Engineer: A phenylalanine on a loop of our target, a NUDIX hydrolase from the Terrabacteria group, sits surrounded by side chains of the starting antibody Fv.

The target is: MYVTEELLAAAARRWGEPRRLELEFAITPRERGVIHSTSQPDRAHDVTFFIEHDGRFAVIAKPFFPPGVWRAPSGGLLPGEDIETGAKREALEETGLEIELRHYLLRIEARFTLDGEIEPWRTQVFLTRAASGDLAPRDTREIRAARWATREEIQGPIRAALLATGYPLFRYRVALTDATFERMDEVAAAR

The starting design is: VH: QVQLVESGPEMRKPGESLKISCKTSGYDETDNLMAWVRQLPGKGLQWMGIIHLVYRQARYHPSVQGHVTMSTDSSLTTAYLQWSSLKASDTGIYYCARGRQLGGSLTGMHSWGQGTLVTVSS VL: DIQLTQSPDSLAVSLGERATINCKSSQSLFSGKTQKNRLAWYQHKSGQPPKLLFFWASTRESGVSDRFSGSGSGTDFTLTIDNLQAEDVALYYCQHPSALVSNFGQGTKLEIK

Predicted complex (target, then binder):
């Protein structure tokens, strides 16, 4: 595993100490297959970016997302890549935006369980911002669409659409997103 | 490994409906995508589209959008390709194929059915 | 929409010699996300389904002879068959695999000279 404690500690020193969160979701064999199809060998992580511009957040849809389903951009680090470099690369690929990392909000340890077996997954969540509002995903083959969404949309109809799928992987994204906005409120209050 | 068995040859007249099938035996949890690829007479391979077996969402090539429907059964072991109204120009060989995603990207069609000959003539 | 153009449309190569098939895309196939070029190669023999040879441009599929190699990056890709044998007579296709639109090249017919 190449996302090390040293890497995460360096990120915490630069962008603040994250809240640690442990989550667990039961999955089916086919859902385990989806998890495995999204990772390379030895990768069980992502970095998720809430990219803010003018009070709105960038969200993306992958080709097979059901109608109304959107989420924050996310992607994995390459071996040897630091978090800032990887976050900027992924944001550019998925949204076309150049970003600045602002706060390290969450460090999530997830356990996806199937018949007593555990599929571990880690997500690091950052608040970021973009100076430009010009969305132009560069990975047009794996990103169906990108758009701006208000917090109200994300916590309302988008959240409802994710939950209505009944898929544990989207329930994970709902839990992640809920905790992210709670952390944003905490960071704002402490200023 | 994963094996794909398609339904047998079909003969139809223009305007008739048809539903052909592709049954999976074996299991590979990373192969959650089923594609349909056709070869019309005198032509090369043509991508028709792909369905995600977990999310049951299909994406169609524009040339067949609205003309065909891709679906699956409730057990997710059989995929279907369906026409409500066949045309003579639909005559050809129809392959199902399983796609693997690695790193979130489709890498290629790793397993193929034997092909279903569909003949549409007056 | 990515277009793939293969060259030549057909070629004849003597047994034991090297066959070279090119595929050119209208856009770069490199993914910054995966650090791979999203291109696949297939062999299609008469009366059989297509067979995957390579994915990610140069990654050999299990069971494919080491006489075959895939190479290239960006927009220019090559399938090479060394020590050509009679069993290699087939149509060869490149493809850009995509969950949206996943076009094939027009195909290259390989024959024994």
């Amino acid at each position: 595993m190449y996302v090390t404690e040293e890497l995460l500690a360096a990120a915490a020193r630069r962008w603040g100490e994250p809240r640690r969160l442990e989550l667990e979701f039961a999955i089916t064999p086919r859902e385990r297959g989806v998890i495995h199809s999204t990772s390379q060998p030895d990768r069980a992580h992502d970095v998720t970016f809430f990219i803010e511009h003018d009070g709105r957040f960038a969200v993306i849809a992958k080709p097979f997302f059901p109608p109304g389903v959107w989420r924050a951009p996310s992607g994995g680090l390459l071996p040897g890549e630091d978090i800032e470099t990887g976050a900027k690369r992924e944001a550019l690929e998925e949204t076309g935006l150049e970003i600045e990392l602002r706060h390290y909000l969450l460090r999530i340890e997830a356990r996806f369980t199937l018949d007593g077996e555990i599929e571990p997954w880690r997500t690091q969540v950052f608040l970021t911002r973009a100076a430009s509002g010009d969305l132009a995903p560069r990975d047009t083959r794996e990103i169906r669409a990108a758009r701006w969404a208000t917090r109200e949309e994300i916590q309302g109809p988008i959240r409802a659409a994710l939950l209505a799928t009944g898929y544990p992987l989207f329930r994970y994204r709902v839990a992640l997103t809920d905790a992210t906005f709670e952390r944003m409120d905490e960071v704002a209050a402490a200023r | 490994q994963v094996q794909l068995v398609e339904s047998g040859p079909e003969m139809r007249k223009p305007g008739e409906s048809l539903k052909i099938s592709c049954k999976t035996s074996g299991y590979d949890e990373t192969d959650n995508l089923m594609a349909w690829v056709r070869q019309l007479p005198g032509k090369g391979l043509q991508w028709m589209g792909i369905i995600h077996l977990v999310y049951r969402q299909a994406r169609y090539h524009p040339s067949v959008q609205g003309h065909v429907t891709m679906s699956t059964d409730s057990s997710l072991t059989t995929a279907y390709l369906q026409w409500s109204s066949l045309k003579a120009s639909d005559t050809g060989i129809y392959y199902c194929a399983r796609g693997r995603q690695l790193g979130g990207s489709l890498t290629g069609m790793h397993s193929w059915g034997q092909g279903t000959l569909v003949t549409v003539s007056s | 929409d990515i277009q793939l153009t293969q060259s030549p449309d057909s070629l004849a190569v003597s047994l034991g010699e090297r066959a070279t098939i090119n595929c050119k895309s209208s856009q770069s196939l490199f993914s910054g996300k995966t650090q791979k070029n999203r291109l696949a190669w297939y062999q299609h023999k008469s009366g059989q389904p297509p067979k995957l040879l390579f994915f990610w441009a140069s990654t050999r599929e299990s069971g494919v002879s080491d006489r075959f190699s895939g190479s290239g990056s960006g927009t220019d890709f090559t399938l090479t068959i060394d020590n050509l044998q009679a069993e290699d007579v087939a149509l060869y296709y490149c493809q850009h695999p995509s969950a949206l639109v996943s076009n094939f090249g027009q195909g290259t017919k390989l024959e024994i000279k």

Analyst: That is target Phe64. The structures here are computed, and each replacement's effect is inferred from those predictions, not measured. Binder residues carry HC or LC, for heavy or light chain, and the rest belong to the target. Numbering is sequential along each chain, and the parent is the best design so far.

Engineer: Evaluate HC aspartate 28 to threonine with LC alanine 99 to serine.

Analyst: Predicted affinity increases, and both enter the parent. LC Ser99 keeps alanine's contact with Pro63 and Phe64, adding a hydrogen bond to Glu142 and a backbone one with Arg141. HC position 28 has no stable contact either way, so the serine is the likelier cause, though it is not isolated.

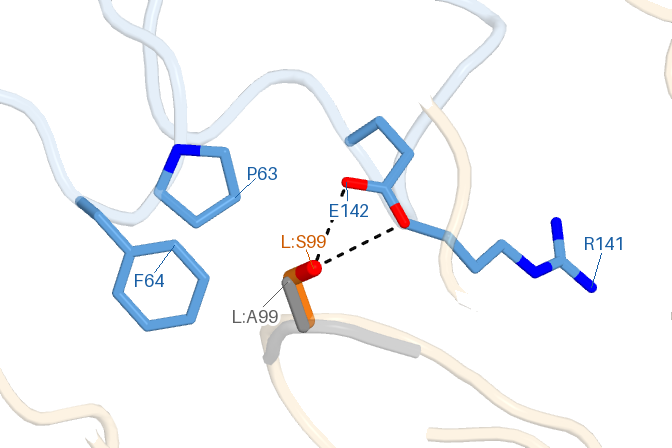
LC alanine 99 to serine is shown with Pro63, Phe64, Arg141 and Glu142, the old side chain gray, the new orange and the target blue. Each close-up shows one of several predicted models, with close polar atoms joined by dashes; the discussion ignores those that don't recur across predictions.

Engineer: Which way does affinity move with LC histidine 96 and LC proline 97 both to glutamate?

Analyst: It is predicted to stay put, so the parent stands. LC Glu96 gains a salt bridge with Arg141, but LC Glu97 finds no partner and LC Ser98 lets go of that arginine. The gain and loss may cancel.

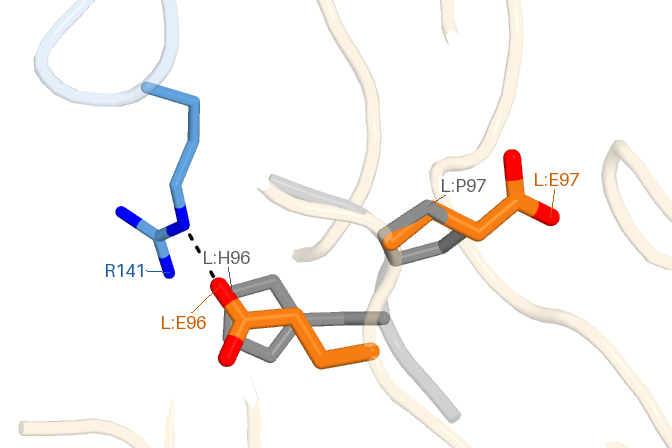
LC histidine 96 and proline 97 to glutamate are shown with target Arg141.

Engineer: What do HC tyrosine 55 to methionine and LC serine 28 to glutamine do to the strength of the complex?

Analyst: Nothing notable in the prediction, and neither is kept. Methionine lies against Phe64, Tyr167 and Phe170 as tyrosine does, suggesting that this patch needs no ring. LC Gln28 loses a backbone hydrogen bond to Arg141.

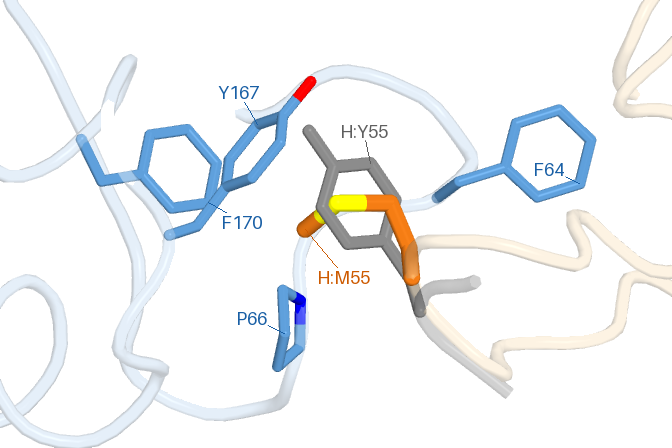
HC tyrosine 55 to methionine is shown with target Phe64, Tyr167 and Phe170.

Engineer: Assess HC isoleucine 50 to threonine with LC serine 28 to alanine.

Analyst: There is no discernible effect on computed affinity, and the parent stays. The smaller threonine still reaches Phe64. The bond from LC position 28 to Arg141 goes again, so it looks dispensable.

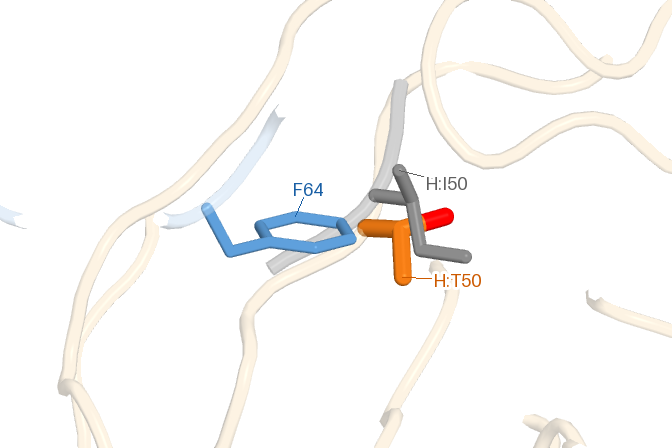
HC isoleucine 50 to threonine is shown with target Phe64.

Engineer: Where does affinity go with HC arginine 59 to lysine?

Analyst: Downward, by prediction, so arginine stays. Lysine likewise touches Pro63 and Phe64, bonds to the Pro63 backbone and sits near the positive Arg144. These contacts do not explain the drop.

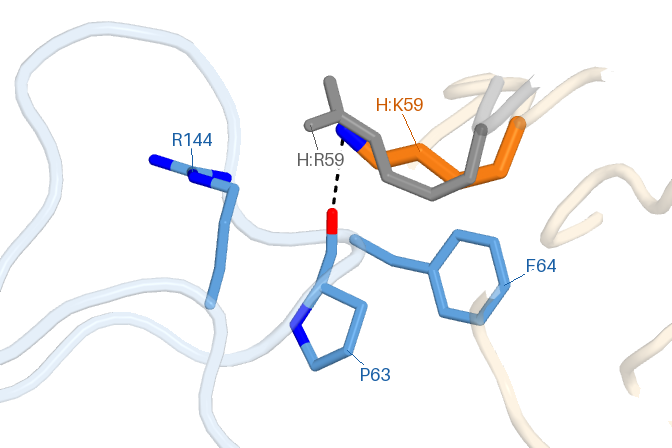
HC arginine 59 to lysine is shown with target Pro63, Phe64 and Arg144.

Engineer: What do HC arginine 56 to proline and HC glycine 104 to glutamate do to the complex?

Analyst: They are predicted to strengthen it, and both carry forward. HC Glu104 trades glycine's backbone hydrogen bond with Ser37 for contact with Thr38 and salt bridges to Arg43 and Lys62, which plausibly outweigh repulsion from Glu94. HC Pro56 only grazes Tyr167, but may contribute by stiffening its loop.

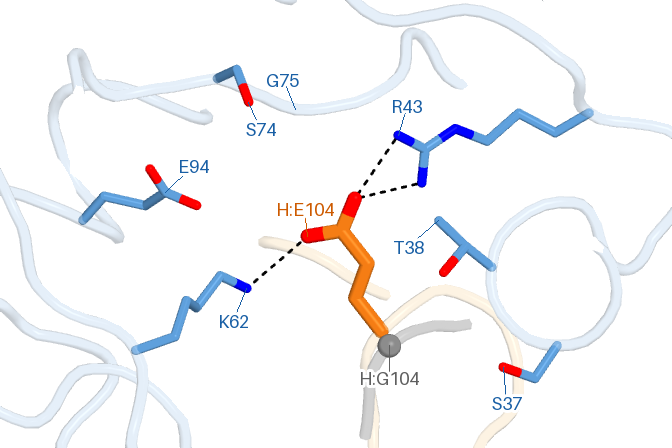
HC glycine 104 to glutamate is shown with target Ser37, Thr38, Arg43, Lys62 and Glu94.

Engineer: Evaluate LC leucine 29 and LC leucine 100, both to phenylalanine.

Analyst: Predicted affinity decreases sharply, and the leucines stay. LC Phe100 still meets Pro63, Arg141 and Arg144, but LC Phe29 loses a backbone hydrogen bond to Arg141, and HC Glu104 loses its bridge to Arg43. Either ring may be shifting the fit.

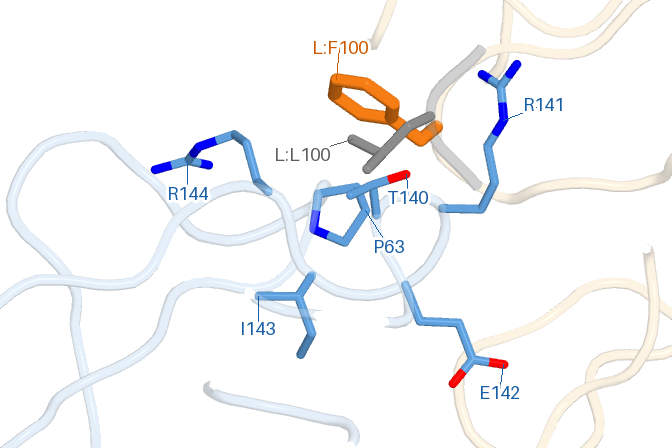
LC leucine 100 to phenylalanine is shown with target Pro63, Arg141 and Arg144.

Engineer: Which direction does affinity take with HC glycine 99 to threonine?

Analyst: Upward in the prediction, making this the parent. Neither residue holds a target contact, so threonine probably acts by restraining its loop, CDR-H3. HC Gln101 gains a backbone hydrogen bond to Ser37, while HC Glu104 settles against Arg43 and bonds to the Gly76 backbone, giving up its bridge to Lys62.

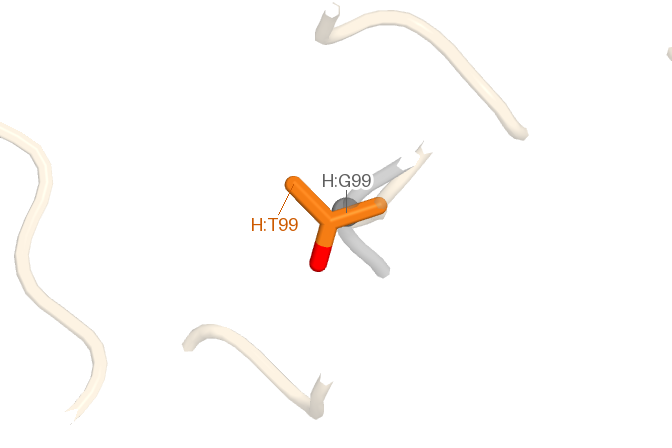
HC glycine 99 to threonine is shown, with no target residue near enough to draw.

Engineer: What does LC lysine 33 to tyrosine do to binding strength?

Analyst: It weakens modelled binding and is dropped. Lysine lies among Glu90, Glu93, Glu94 and Asp139, forming salt bridges with Glu90 and Glu94. Tyrosine fills the same place and hydrogen-bonds to Lys62 and Glu94, but a bulky neutral ring apparently suits this acidic pocket less well.

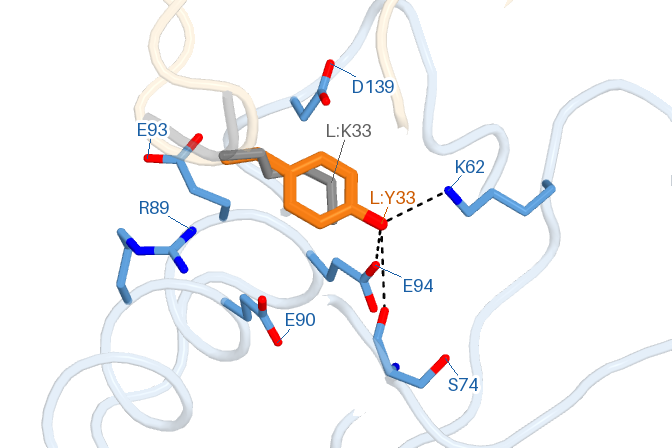
LC lysine 33 to tyrosine is shown with target Lys62, Glu90, Glu93, Glu94 and Asp139.

Engineer: Assess HC threonine 99 back to glycine with LC arginine 38 to tyrosine.

Analyst: Expected affinity decreases, so the parent holds. LC Tyr38 still touches Arg141 but loses the backbone bond to it and the salt bridge with Asp139. HC Gln101 and HC Glu104 also release Ser37 and Arg43, respectively. Because the glycine undoes an earlier gain, the tyrosine's own cost is unclear.

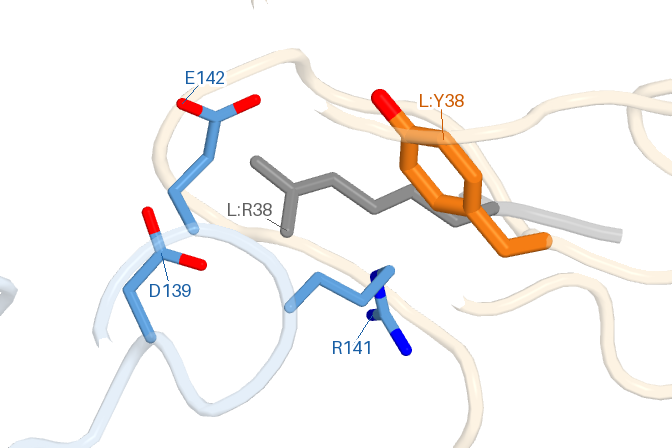
LC arginine 38 to tyrosine is shown with target Asp139, Arg141 and Glu142.

Engineer: Which way does affinity move with HC threonine 30 to aspartate and LC leucine 100 to glycine?

Analyst: Downward, as computed, and neither is kept. Aspartate gives up threonine's close fit against His36 and Ser37. Glycine merely brushes Pro63 and Arg141 and no longer reaches Arg144. Lost packing at either site could be responsible.

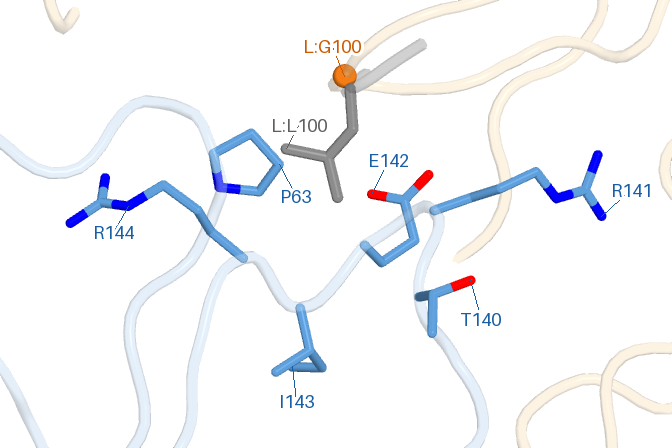
LC leucine 100 to glycine is shown with target Pro63, Arg141 and Arg144.

Engineer: What does LC proline 97 to valine do to the complex?

Analyst: Nothing notable to its predicted strength, so proline stays. Both residues only skim Arg141, which may explain the tolerance.

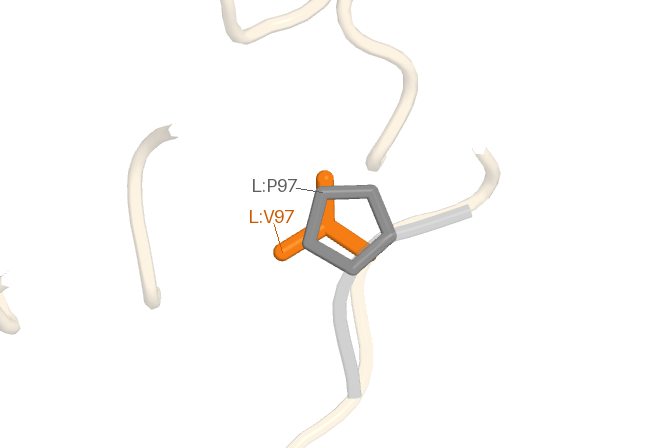
LC proline 97 to valine is shown, with no target residue within drawing range.

Engineer: Evaluate HC histidine 52 and LC leucine 29, both to tyrosine.

Analyst: Modelled affinity falls steeply, and both are discarded. HC Tyr52 still meets Phe64 and LC Tyr29 still meets Arg141, but the latter's backbone bond disappears, as does the bridge from HC Glu104 to Arg43. This echoes the trial with LC Phe29, casting suspicion on a ring there, though neither trial isolates it.

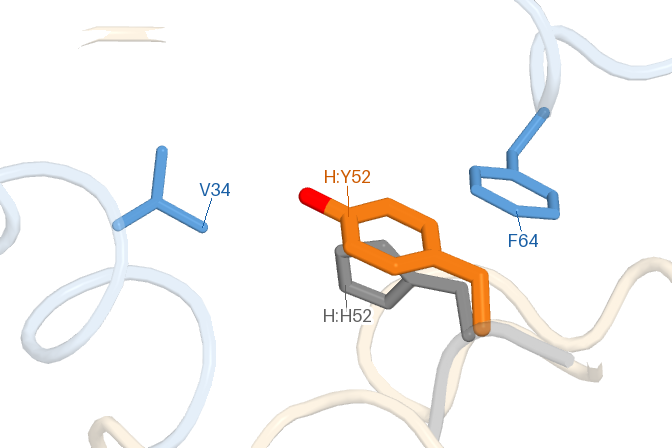
HC histidine 52 to tyrosine is shown with target Val34 and Phe64.

Engineer: Where does affinity go with HC leucine 102 to asparagine and LC serine 98 to tyrosine?

Analyst: Far downward in the prediction, leaving the parent unchanged. LC Tyr98 rests on Arg141 without serine's hydrogen bond to its backbone, perhaps because the hydroxyl now reaches too far. HC position 102 makes only glancing contact either way, yet nearby HC Gln101 and HC Glu104 lose their bonds to Ser37 and Gly76. Either replacement could be the cause.

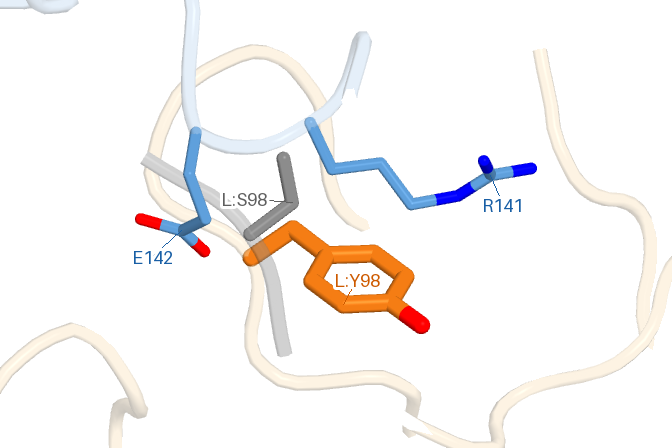
LC serine 98 to tyrosine is shown with target Arg141 and Glu142.

Engineer: What do HC isoleucine 51 to methionine and LC lysine 33 to glutamine do to binding strength?

Analyst: Nothing notable is predicted, and neither carries forward. HC position 51 remains at the fringe of Phe64. LC Gln33 loses the salt bridges but lies against Glu90 and Glu93 and hydrogen-bonds to Glu94. So tyrosine's earlier setback may reflect shape more than lost charge.

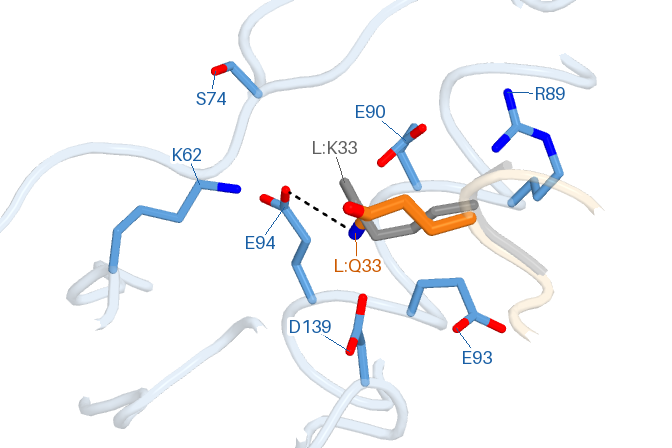
LC lysine 33 to glutamine is shown with target Arg89, Glu90, Glu93 and Glu94.

Engineer: Assess HC isoleucine 50 to phenylalanine.

Analyst: Predicted affinity decreases greatly, so isoleucine stays. The new ring loses contact with Phe64, and contacts elsewhere with Ser37 and Arg141 slip too. Since threonine is tolerated here, the space probably fits a compact branched side chain but not a large ring.

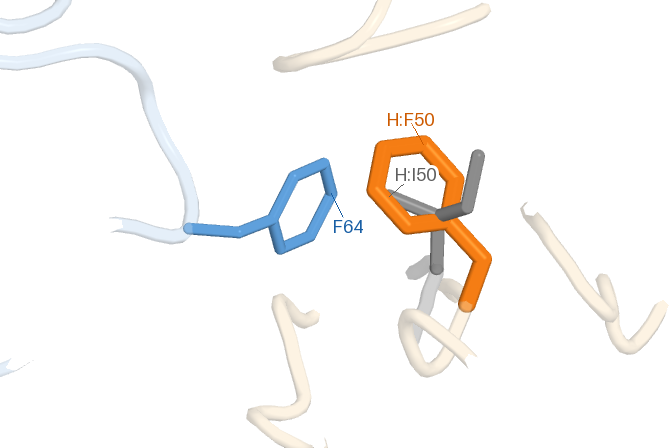
HC isoleucine 50 to phenylalanine is shown with target Phe64.

Engineer: Which design comes out best overall?

Analyst: The one carrying HC Thr28, HC Pro56, HC Thr99, HC Glu104 and LC Ser99. It is predicted to bind far better than the start, with a confidently modelled interface.

Its sequence is: VH: QVQLVESGPEMRKPGESLKISCKTSGYTETDNLMAWVRQLPGKGLQWMGIIHLVYPQARYHPSVQGHVTMSTDSSLTTAYLQWSSLKASDTGIYYCARTRQLGESLTGMHSWGQGTLVTVSS VL: DIQLTQSPDSLAVSLGERATINCKSSQSLFSGKTQKNRLAWYQHKSGQPPKLLFFWASTRESGVSDRFSGSGSGTDFTLTIDNLQAEDVALYYCQHPSSLVSNFGQGTKLEIK

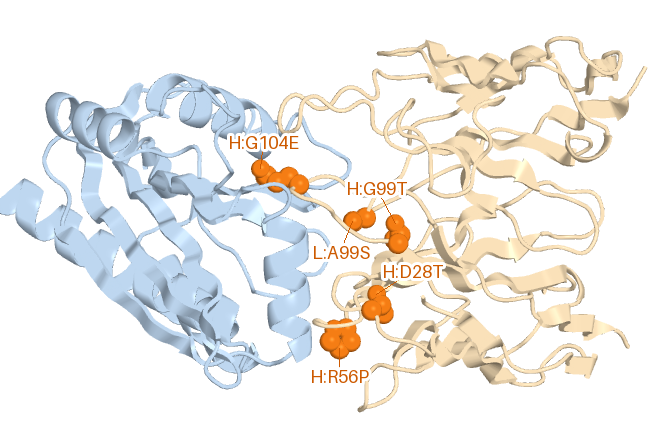
The whole final complex is shown with the target pale blue, the binder pale orange and side chains that differ from the start as orange spheres.

Engineer: What does this target want from a binder?

Analyst: The predictions favor enclosing Phe64 with HC Leu33, HC His52, HC Gln57, a compact residue at HC position 50 and arginine at HC position 59. Around Arg141 they favor small hydrogen-bonding serines at LC positions 98 and 99, leucines at LC positions 29 and 100, and LC Arg38 facing Asp139, though that evidence comes from paired replacements.

They also favor glutamate at HC position 104 reaching Arg43, apparently supported by HC Thr99, and a flexible polar side chain, lysine or glutamine, at LC position 33 in the acidic pocket. They disfavor aromatic rings at HC position 50 and LC position 33 and, less certainly, rings at LC positions 29 and 98 or lost packing at HC position 30 and LC position 100.